# Substitutions in a nanobody against a Nocardia nuclear transport factor 2 family protein

Target sequence: MGATRTRELFQQHLEYWKVGDLDGLMKDFHPDAFMISGTGVIKGLDNIRDFYAYVFEKVLPADVRAGLVFDKQQYEGDAVFSEWSGPGIVYAADTMVVRDNLKWCETFAAVYATGA

Starting nanobody (VHH): DVQLVESGGGLVNPGGSLRLSCAASGRISDDYFMGWFRQAPGKEREFVVAISWRGMKIDAVSLEGRFTISRDNAKNTVYLQINSLRPEDTAVYYCASIDFGDLFTLNVDSPDSYWGQGTLVTVSS

In silico complex, binder last:
């Protein structure tokens, strides 16, 4: 698969993230996709879509998204590691893994500002 | 505001199954999850599984798929199917209604969350 496809998918993913385009974000997810965080696992496209919808509505509305900073992206084969921060978020990191030329697995973790 | 009532706990043999129910009275917002936590004797309460009003599911990684949540919005009820029960699953199981942010930070003491009184599941050894 190579880093070129991984870079294309993740850069497109970030652009849809920045504008809050849920339909665009869900484009090119693997049918068996899942997400993992410290709380647990989110499996399947309907669940992933609902997760992002909640995030855009309650966690990262447009005014918060305007302040996000995407600090670093590191690519290796079918994987990318990304660091970011923003209002109320001290540090966040995501890993995206590509399978069959589609976004297959995403992990995420964040450190939130205390007293928020 | 909201009251949560669990049922279905009891004594089971290892390898058995149980189905827990949690009925909610009152309105639960569509940005809240209903779900299950458990607390074994001498241990901290731990997250098991949750489901949103729209059916989004979150499962604790350590449970190996043995726990399945479902939701009946018309009855304001969630169900927890527990399969292949093991002695370490012995705990009081608590139903909860908790918002998205509190769930993803495991802020279980939020004043906006609601908790049932718990139902005891005992797996004999």
């Amino acid at each position: 698969m190579g880093a070129t496809r991984t870079r294309e998918l993740f850069q497109q993913h970030l652009e849809y993230w920045k504008v809050g385009d849920l339909d665009g974000l869900m484009k090119d997810f693997h049918p068996d996709a899942f997400m993992i965080s410290g709380t647990g696992v989110i499996k399947g496209l309907d669940n992933i879509r609902d997760f992002y919808a909640y995030v855009f509505e309650k966690v990262l509305p447009a005014d918060v998204r305007a302040g996000l900073v995407f600090d670093k992206q590191q690519y290796e084969g079918d994987a990318v590691f990304s660091e970011w921060s923003g209002p109320g978020i001290v540090y966040a990191a995501d890993t995206m893994v590509v399978r069959d030329n589609l976004k297959w697995c995403e992990t995420f973790a964040a450190v939130y500002a205390t007293g928020a | 505001d909201v009251q949560l009532v669990e049922s279905g706990g009891g004594l089971v043999n290892p390898g058995g199954s149980l189905r827990l129910s949690c009925a909610a009275s009152g309105r639960i917002s569509d940005d809240y999850f209903m779900g299950w936590f458990r607390q074994a004797p001498g241990k901290e309460r731990e997250f098991v599984v949750a489901i949103s009003w729209r059916g989004m599911k979150i499962d604790a990684v350590s449970l190996e798929g043995r726990f399945t949540i479902s939701r009946d919005n018309a009855k304001n009820t969630v169900y927890l199917q527990i399969n292949s029960l093991r002695p370490e699953d012995t705990a009081v199981y608590y139903c909860a209604s908790i918002d998205f942010g509190d769930l993803f930070t495991l802020n279980v003491d939020s004043p906006d969350s609601y908790w049932g009184q718990g139902t005891l599941v005992t797996v004999s050894s």

The target site combines a helical face (Asn47, Asp50, Phe51, Tyr54, Val55, Lys58, Val59), a loop (Ser37 to Gly40) and strand residues (Val41 to Lys43, Phe108, Tyr112). Numbering runs sequentially along each chain, with no antibody scheme. None of these binders has been made or assayed, so structures and outcomes alike are predictions. Each variant is built on and compared with the best design so far, called the parent sequence.

## I58F

Binder Ile58, in CDR2, rests against target Gly40. What happens when it becomes phenylalanine?

The substitution is predicted to be deleterious, and the binder cannot be placed reliably. Glycine has no side chain, so position 58 lies against target backbone, where a ring may lack room.

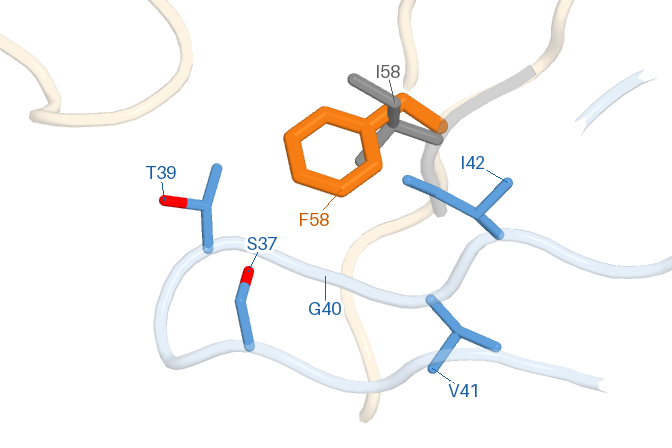
I58F, with the old side chain gray, the new one orange, and target Ser37 and Thr39 to Ile42 blue. These views use one predicted model apiece and draw its polar contacts as dashes; a bond that most other predictions lack is treated as absent in the text.

## D31H, G55L, F100I and F104Y

Binder Asp31 (CDR1) forms a salt bridge with target Lys58, and Gly55 (CDR2) grazes target Asn47. In CDR3, Phe100 contacts target Phe51, Tyr54, Val55 and Val59, while Phe104 meets target Thr39, Phe51 and Phe108. How does replacing all four fare?

Predicted affinity is far lower. No dependable complex emerges to show why, though losing the salt bridge and altering the aromatic packing could both contribute.

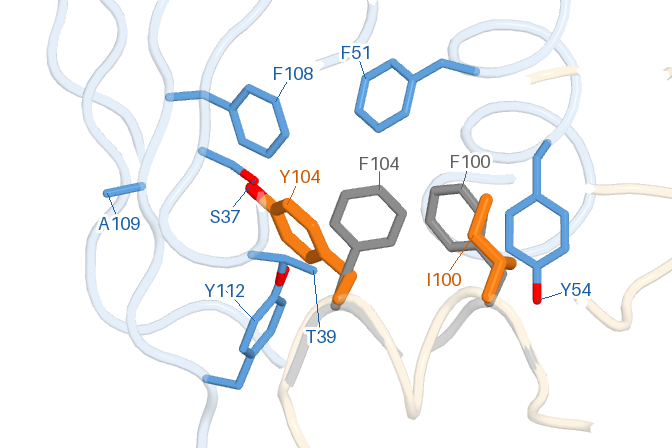
F104Y and F100I, laid onto the parent's pose, near target Thr39, Phe51, Tyr54 and Phe108.

## L106Q

Binder Leu106, in CDR3, only brushes target Thr39. What does glutamine do here?

The calculation favors it, and L106Q enters the parent sequence. Gln106 settles against target Gly38, although binder Val61 loses contact with target Gly40. A polar amide plausibly suits this loop's exposed backbone better than leucine does.

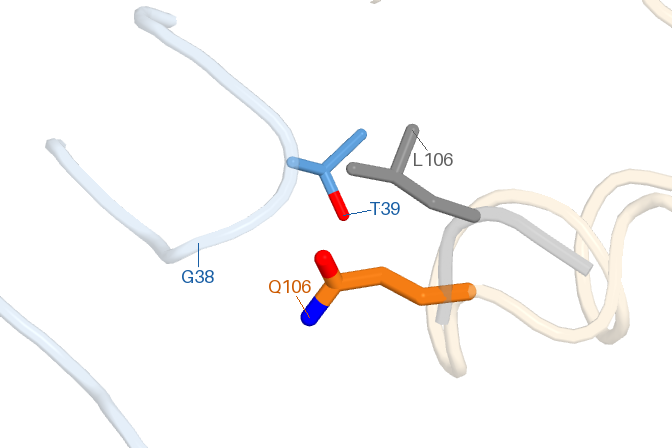
L106Q beside target Gly38 and Thr39.

## G55K

Binder Gly55 lies at the edge of target Asn47. Does a long, charged side chain matter there?

The substitution is predicted to be neutral and is not kept. Lys55 makes the same marginal contact, and binder Ser52 gains a hydrogen bond to target Tyr54. The lysine probably points into solvent.

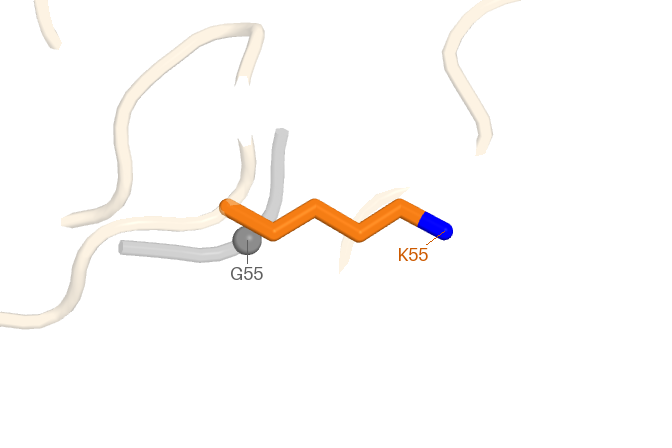
G55K, with no target residue near enough to draw.

## S52N

Binder Ser52, in CDR2, lightly touches target Tyr54. How does asparagine compare?

The predicted effect is negative. Asn52 holds no consistent target contact, binder Phe33 leaves target Tyr54, and binder Phe100 leaves target Val55. The larger side chain may disturb these aromatic neighbors.

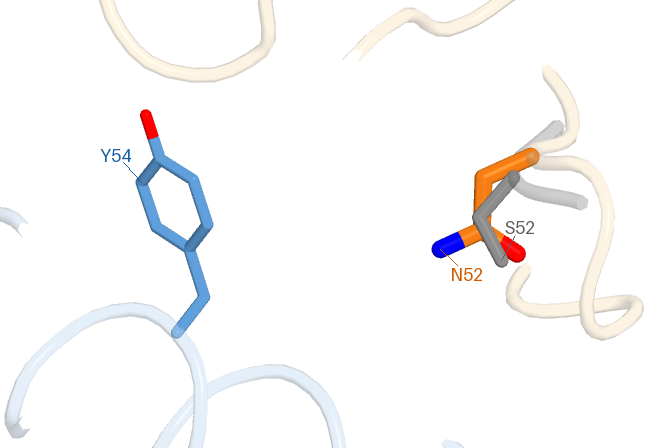
S52N beside target Tyr54.

## F33I, K57Y, F100M and L103Y

Binder Phe33 (CDR1) leans on target Tyr54, and Lys57 (CDR2) skims target Val41, Ile42 and Asn47. In CDR3, Phe100 covers target Phe51, Tyr54 and Val55, and Leu103 holds target Thr39 by packing and a backbone hydrogen bond. What follows from changing them together?

By the model, this variant is less likely to bind. Tyr57 and Tyr103 hydrogen-bond to target Asn47 and Thr39, respectively, but Ile33 disengages, Met100 keeps only target Tyr54, and binder Met56 loses target Ile42. The thinner hydrophobic packing probably outweighs the polar gains.

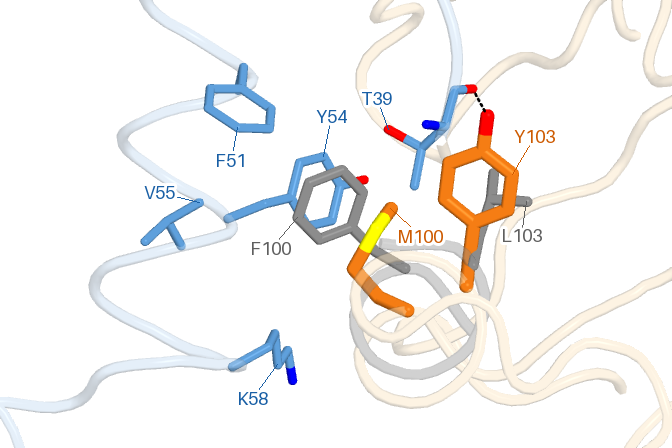
F100M and L103Y with target Thr39, Phe51, Tyr54, Val55 and Lys58.

## K57T

Binder Lys57 has only glancing contact with target Val41, Ile42 and Asn47. What does threonine change?

Predicted affinity is about the same, so the parent sequence stays. Thr57 hydrogen-bonds to target Asn47 through both backbone and side chain, but these bonds may merely replace ones to water.

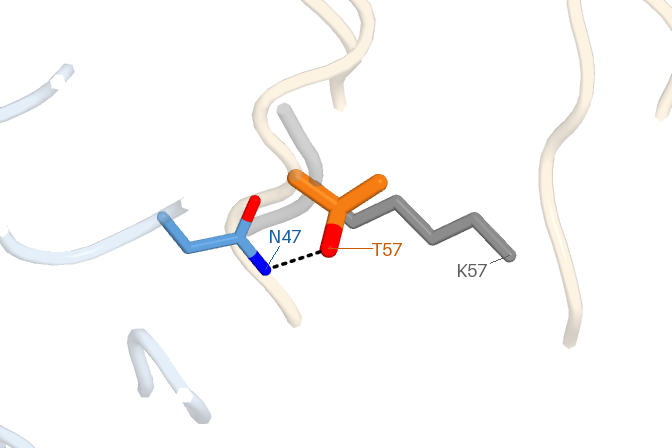
K57T beside target Asn47.

## D30E, F100W and G101V

Binder Asp30 (CDR1) makes a backbone hydrogen bond to target Tyr54. In CDR3, Phe100 sits on target Phe51, Tyr54 and Val55, while Gly101 has no regular partner. What if all three grow?

The predicted effect is positive, and all three are carried forward. Glu30 keeps the bond, Trp100 extends the packing to target Val59, and Val101 grazes that same residue. Binder Phe33 loses target Tyr54. Fuller coverage of the hydrophobic helix is a likely reason, although no substitution is isolated.

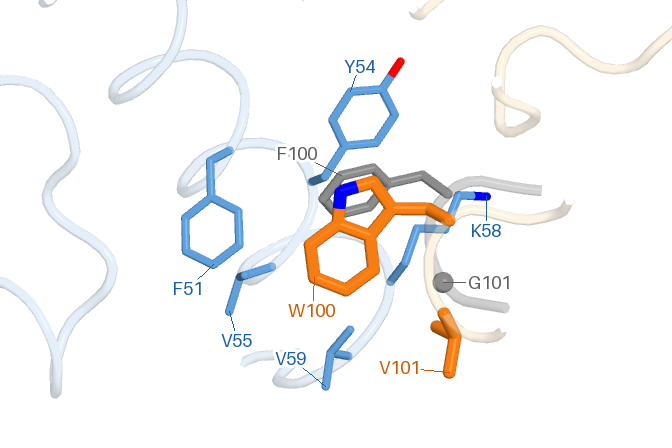
F100W and G101V with target Phe51, Tyr54, Val55, Lys58 and Val59.

## I58D, L103Y and Q106R

Binder Ile58 now lies against target Thr39, Gly40 and Ile42. Binder Leu103 holds target Thr39, and Gln106 skirts target Gly38 and Thr39. How are two charges and a phenol received?

The calculation strongly disfavors them and finds no trustworthy binding arrangement. Burying aspartate in place of isoleucine could be costly, but the other substitutions may share the blame.

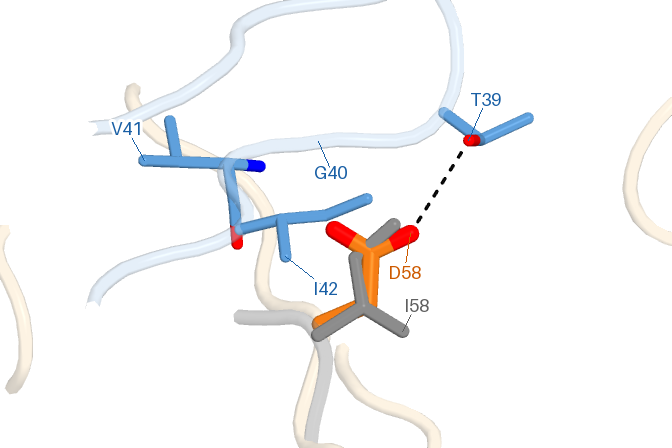
I58D with target Thr39, Gly40, Val41 and Ile42.

## K57R, I58G and L103T

The backbone of binder Lys57 now bonds to target Asn47, while binder Ile58 and Leu103 cover the target loop around Thr39. What comes of arginine at 57 and smaller residues at the other two?

Binding is much less likely, by the model, and the binder's position is uncertain. Stripping hydrophobic side chains from the loop contact may be responsible, and glycine may also loosen CDR2.

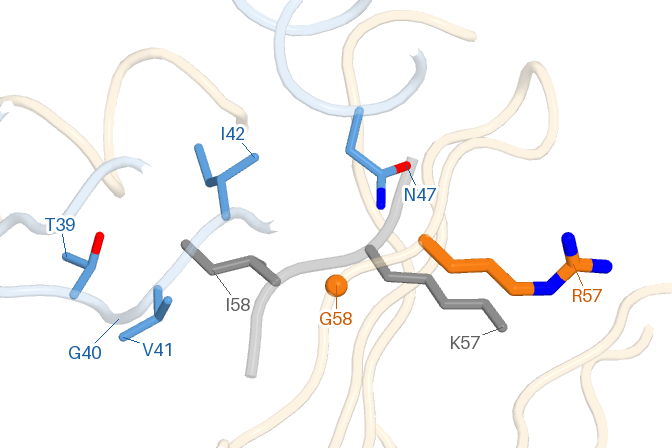
I58G and K57R with target Thr39 to Ile42 and Asn47.

## I58V, L103F, T105S and N107D

Binder Ile58 and Leu103 still cover the target loop. In CDR3, Thr105 contacts target Tyr112, and Asn107 has no lasting partner. How does this set of substitutions fare?

Predicted affinity is higher, and the variant becomes the parent sequence. Val58 keeps target Gly40, Phe103 keeps target Thr39, Ser105 eases away from target Tyr112, and Asp107 stays free. Binder Val101, Phe104 and Gln106 gain packing on target Tyr112, Ser37 and Gly38, respectively. The set may therefore work by seating CDR3 better.

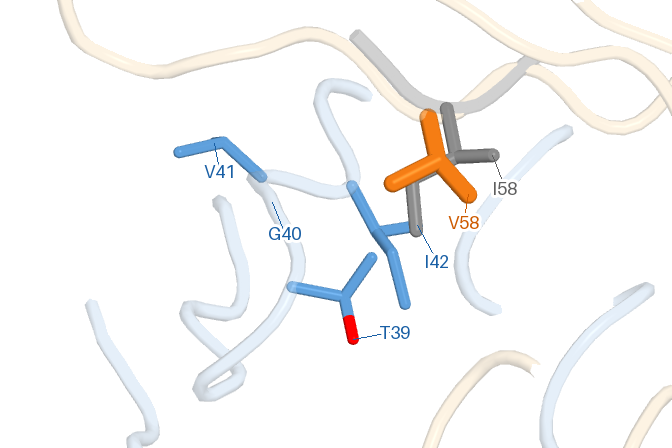
I58V with target Thr39, Gly40, Val41 and Ile42.

## W53F

Binder Trp53, in CDR2, makes no persistent contact with the target. Does a smaller ring make a difference?

The calculation is indifferent, and tryptophan stays. Phe53 is equally unengaged, which probably explains the result.

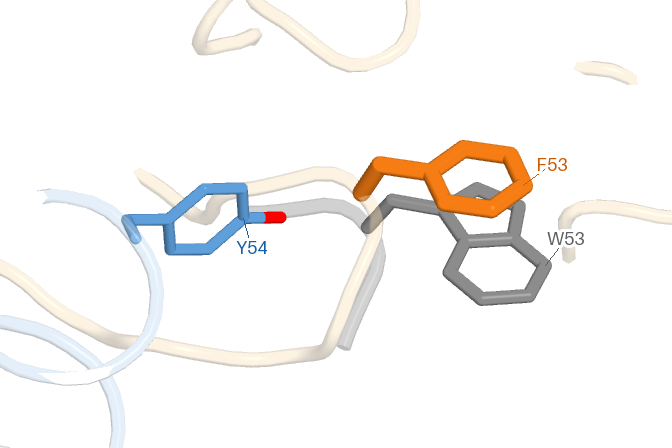
W53F near target Tyr54.

## K57R, V58G and S105L

Binder Lys57 bonds through its backbone to target Asn47, Val58 rests on target Gly40, and Ser105 just reaches target Tyr112. What happens when arginine enters and bulk moves from 58 to 105?

The predicted effect is strongly negative. The binder shifts, with Leu105 packing against target Phe51, Val59 and Phe108 and making a backbone bond to target Tyr112. Binder Val101 and Phe104 also gain contacts, but Arg57 and Gly58 detach, and binder Met56 loses target Asn47, Asp50 and Phe51. CDR3 seems to gain at the expense of CDR2.

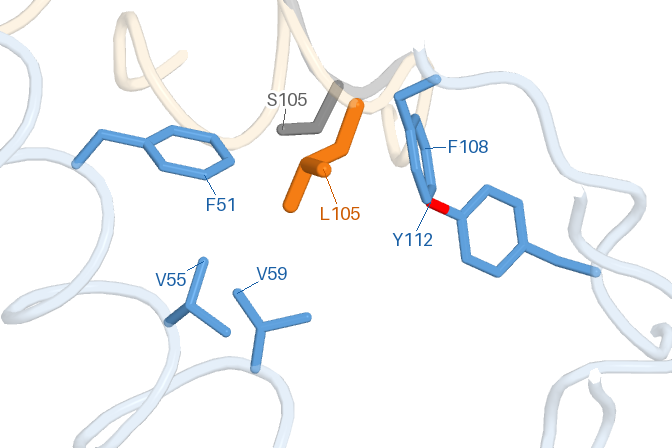
S105L, with the parent laid onto the new pose, near target Phe51, Val55, Val59, Phe108 and Tyr112.

## E30L, V58N and S105W

Binder Glu30 and Ser105 graze target Tyr54 and Tyr112, respectively, and Val58 contacts target Gly40. What if the first two turn hydrophobic and the third polar?

The variant is predicted to be highly deleterious, and its placement is unresolved. Asparagine may suit the nonpolar contact poorly, or tryptophan may crowd CDR3.

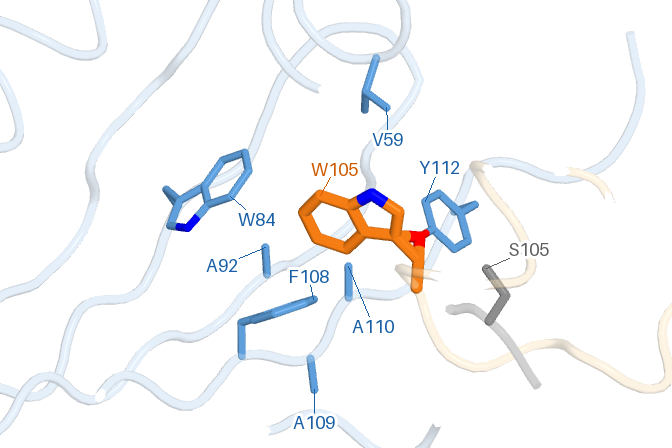
S105W with target Val59, Trp84, Phe108 and Tyr112.

## R54K, W100L, V101W and F104T

Binder Arg54 (CDR2) brushes target Asp50, Tyr54 and Glu57. Binder Trp100 spans the hydrophobic helix face, Val101 meets target Val59 and Tyr112, and Phe104 nestles among target Ser37, Ile42, Phe51 and Phe108. What does redistributing the rings do?

Predicted affinity is much lower. Lys54 only grazes target Asp50, Leu100 retains just target Tyr54, and Trp101 adds no partners. Thr104 has a backbone bond to target Thr39 but no packing. Losing the rings at 100 and 104 is the likeliest cause.

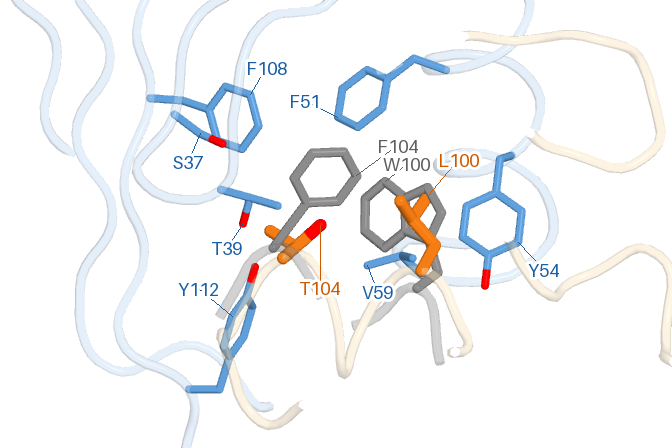
F104T and W100L with target Ser37, Thr39, Phe51, Tyr54 and Phe108.

## R54Y, K57T and D102K

Binder Arg54 skims the target helix, Lys57 has its backbone bond to target Asn47, and Asp102 (CDR3) has no stable partner. How do these three substitutions fare?

They are predicted to be beneficial and are kept. Binder Tyr54 packs against the target's own Tyr54, Thr57 adds a side-chain hydrogen bond to target Asn47, and Lys102 remains free. K57T alone is neutral in an earlier parent, so the aromatic contact may matter more, though it is not tested separately.

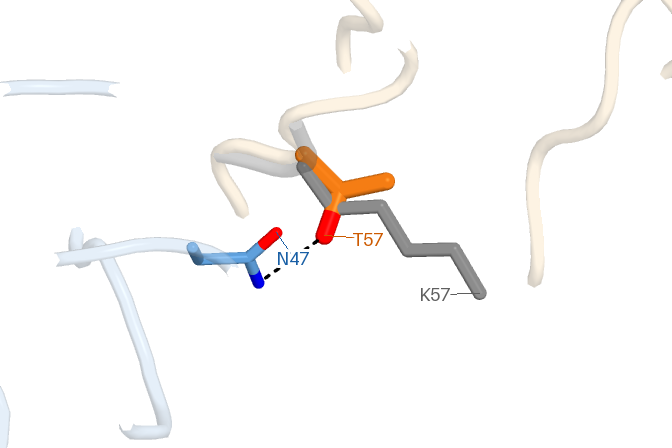
K57T next to target Asn47.

## M56Y

Binder Met56, in CDR2, fits among target Ile42, Asn47, Asp50 and Phe51. How does tyrosine do in its place?

It is heavily disfavored by the calculation. Tyr56 keeps the helix contacts, but both it and binder Phe104 lose target Ile42, and binder Val101 loses target Val59. New contacts from binder Tyr54 to target Glu57 and binder Val58 to target Ile42 do not compensate. Flexible methionine probably fits where a rigid ring cannot.

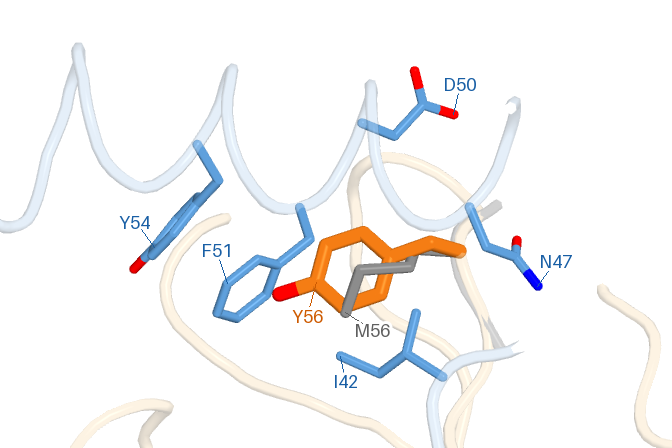
M56Y with target Ile42, Asn47, Asp50, Phe51 and Tyr54.

## The resulting design and what the target wants

The best design carries D30E, R54Y, K57T, I58V, F100W, G101V, D102K, L103F, T105S, L106Q and N107D. By the model, it is far more likely to bind than the starting nanobody, and its interface is confidently predicted.

Final sequence: DVQLVESGGGLVNPGGSLRLSCAASGRISEDYFMGWFRQAPGKEREFVVAISWYGMTVDAVSLEGRFTISRDNAKNTVYLQINSLRPEDTAVYYCASIDWVKFFSQDVDSPDSYWGQGTLVTVSS

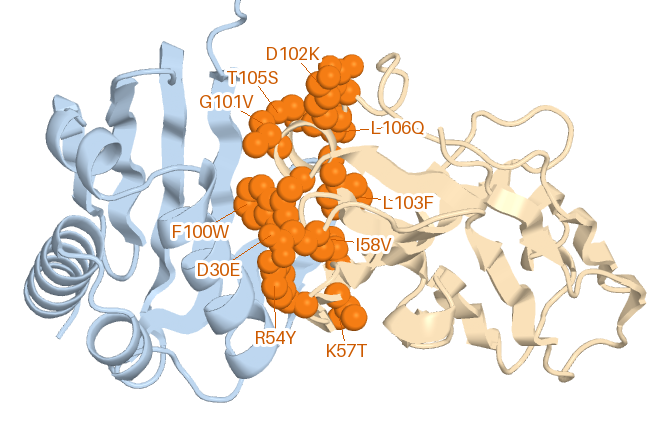
The final complex, with the target pale blue, the binder pale orange and the substituted side chains as orange spheres.

The predictions favor a hydrophobic core around target Phe51, built from flexible methionine at binder position 56 and aromatic rings at 100 and 104. Binder Val101 and Tyr54 extend this coverage. Along the target loop, they favor a compact, branched aliphatic residue at binder 58, leucine or phenylalanine at 103, and glutamine at 106. Polar contacts frame the core: binder Glu30 and Asp31 pair with target Lys58, binder Thr57 bonds to target Asn47, and binder Asp59 pairs backbones with target Val41.

Single substitutions argue against asparagine at binder 52, tyrosine at 56 and phenylalanine at 58. Less directly, the combined variants suggest avoiding glycine or polar residues at 58, nonaromatic residues at 100 and 104, and bulk at 105. The calculation tends to favor new contacts only when CDR2 and CDR3 both keep their core packing.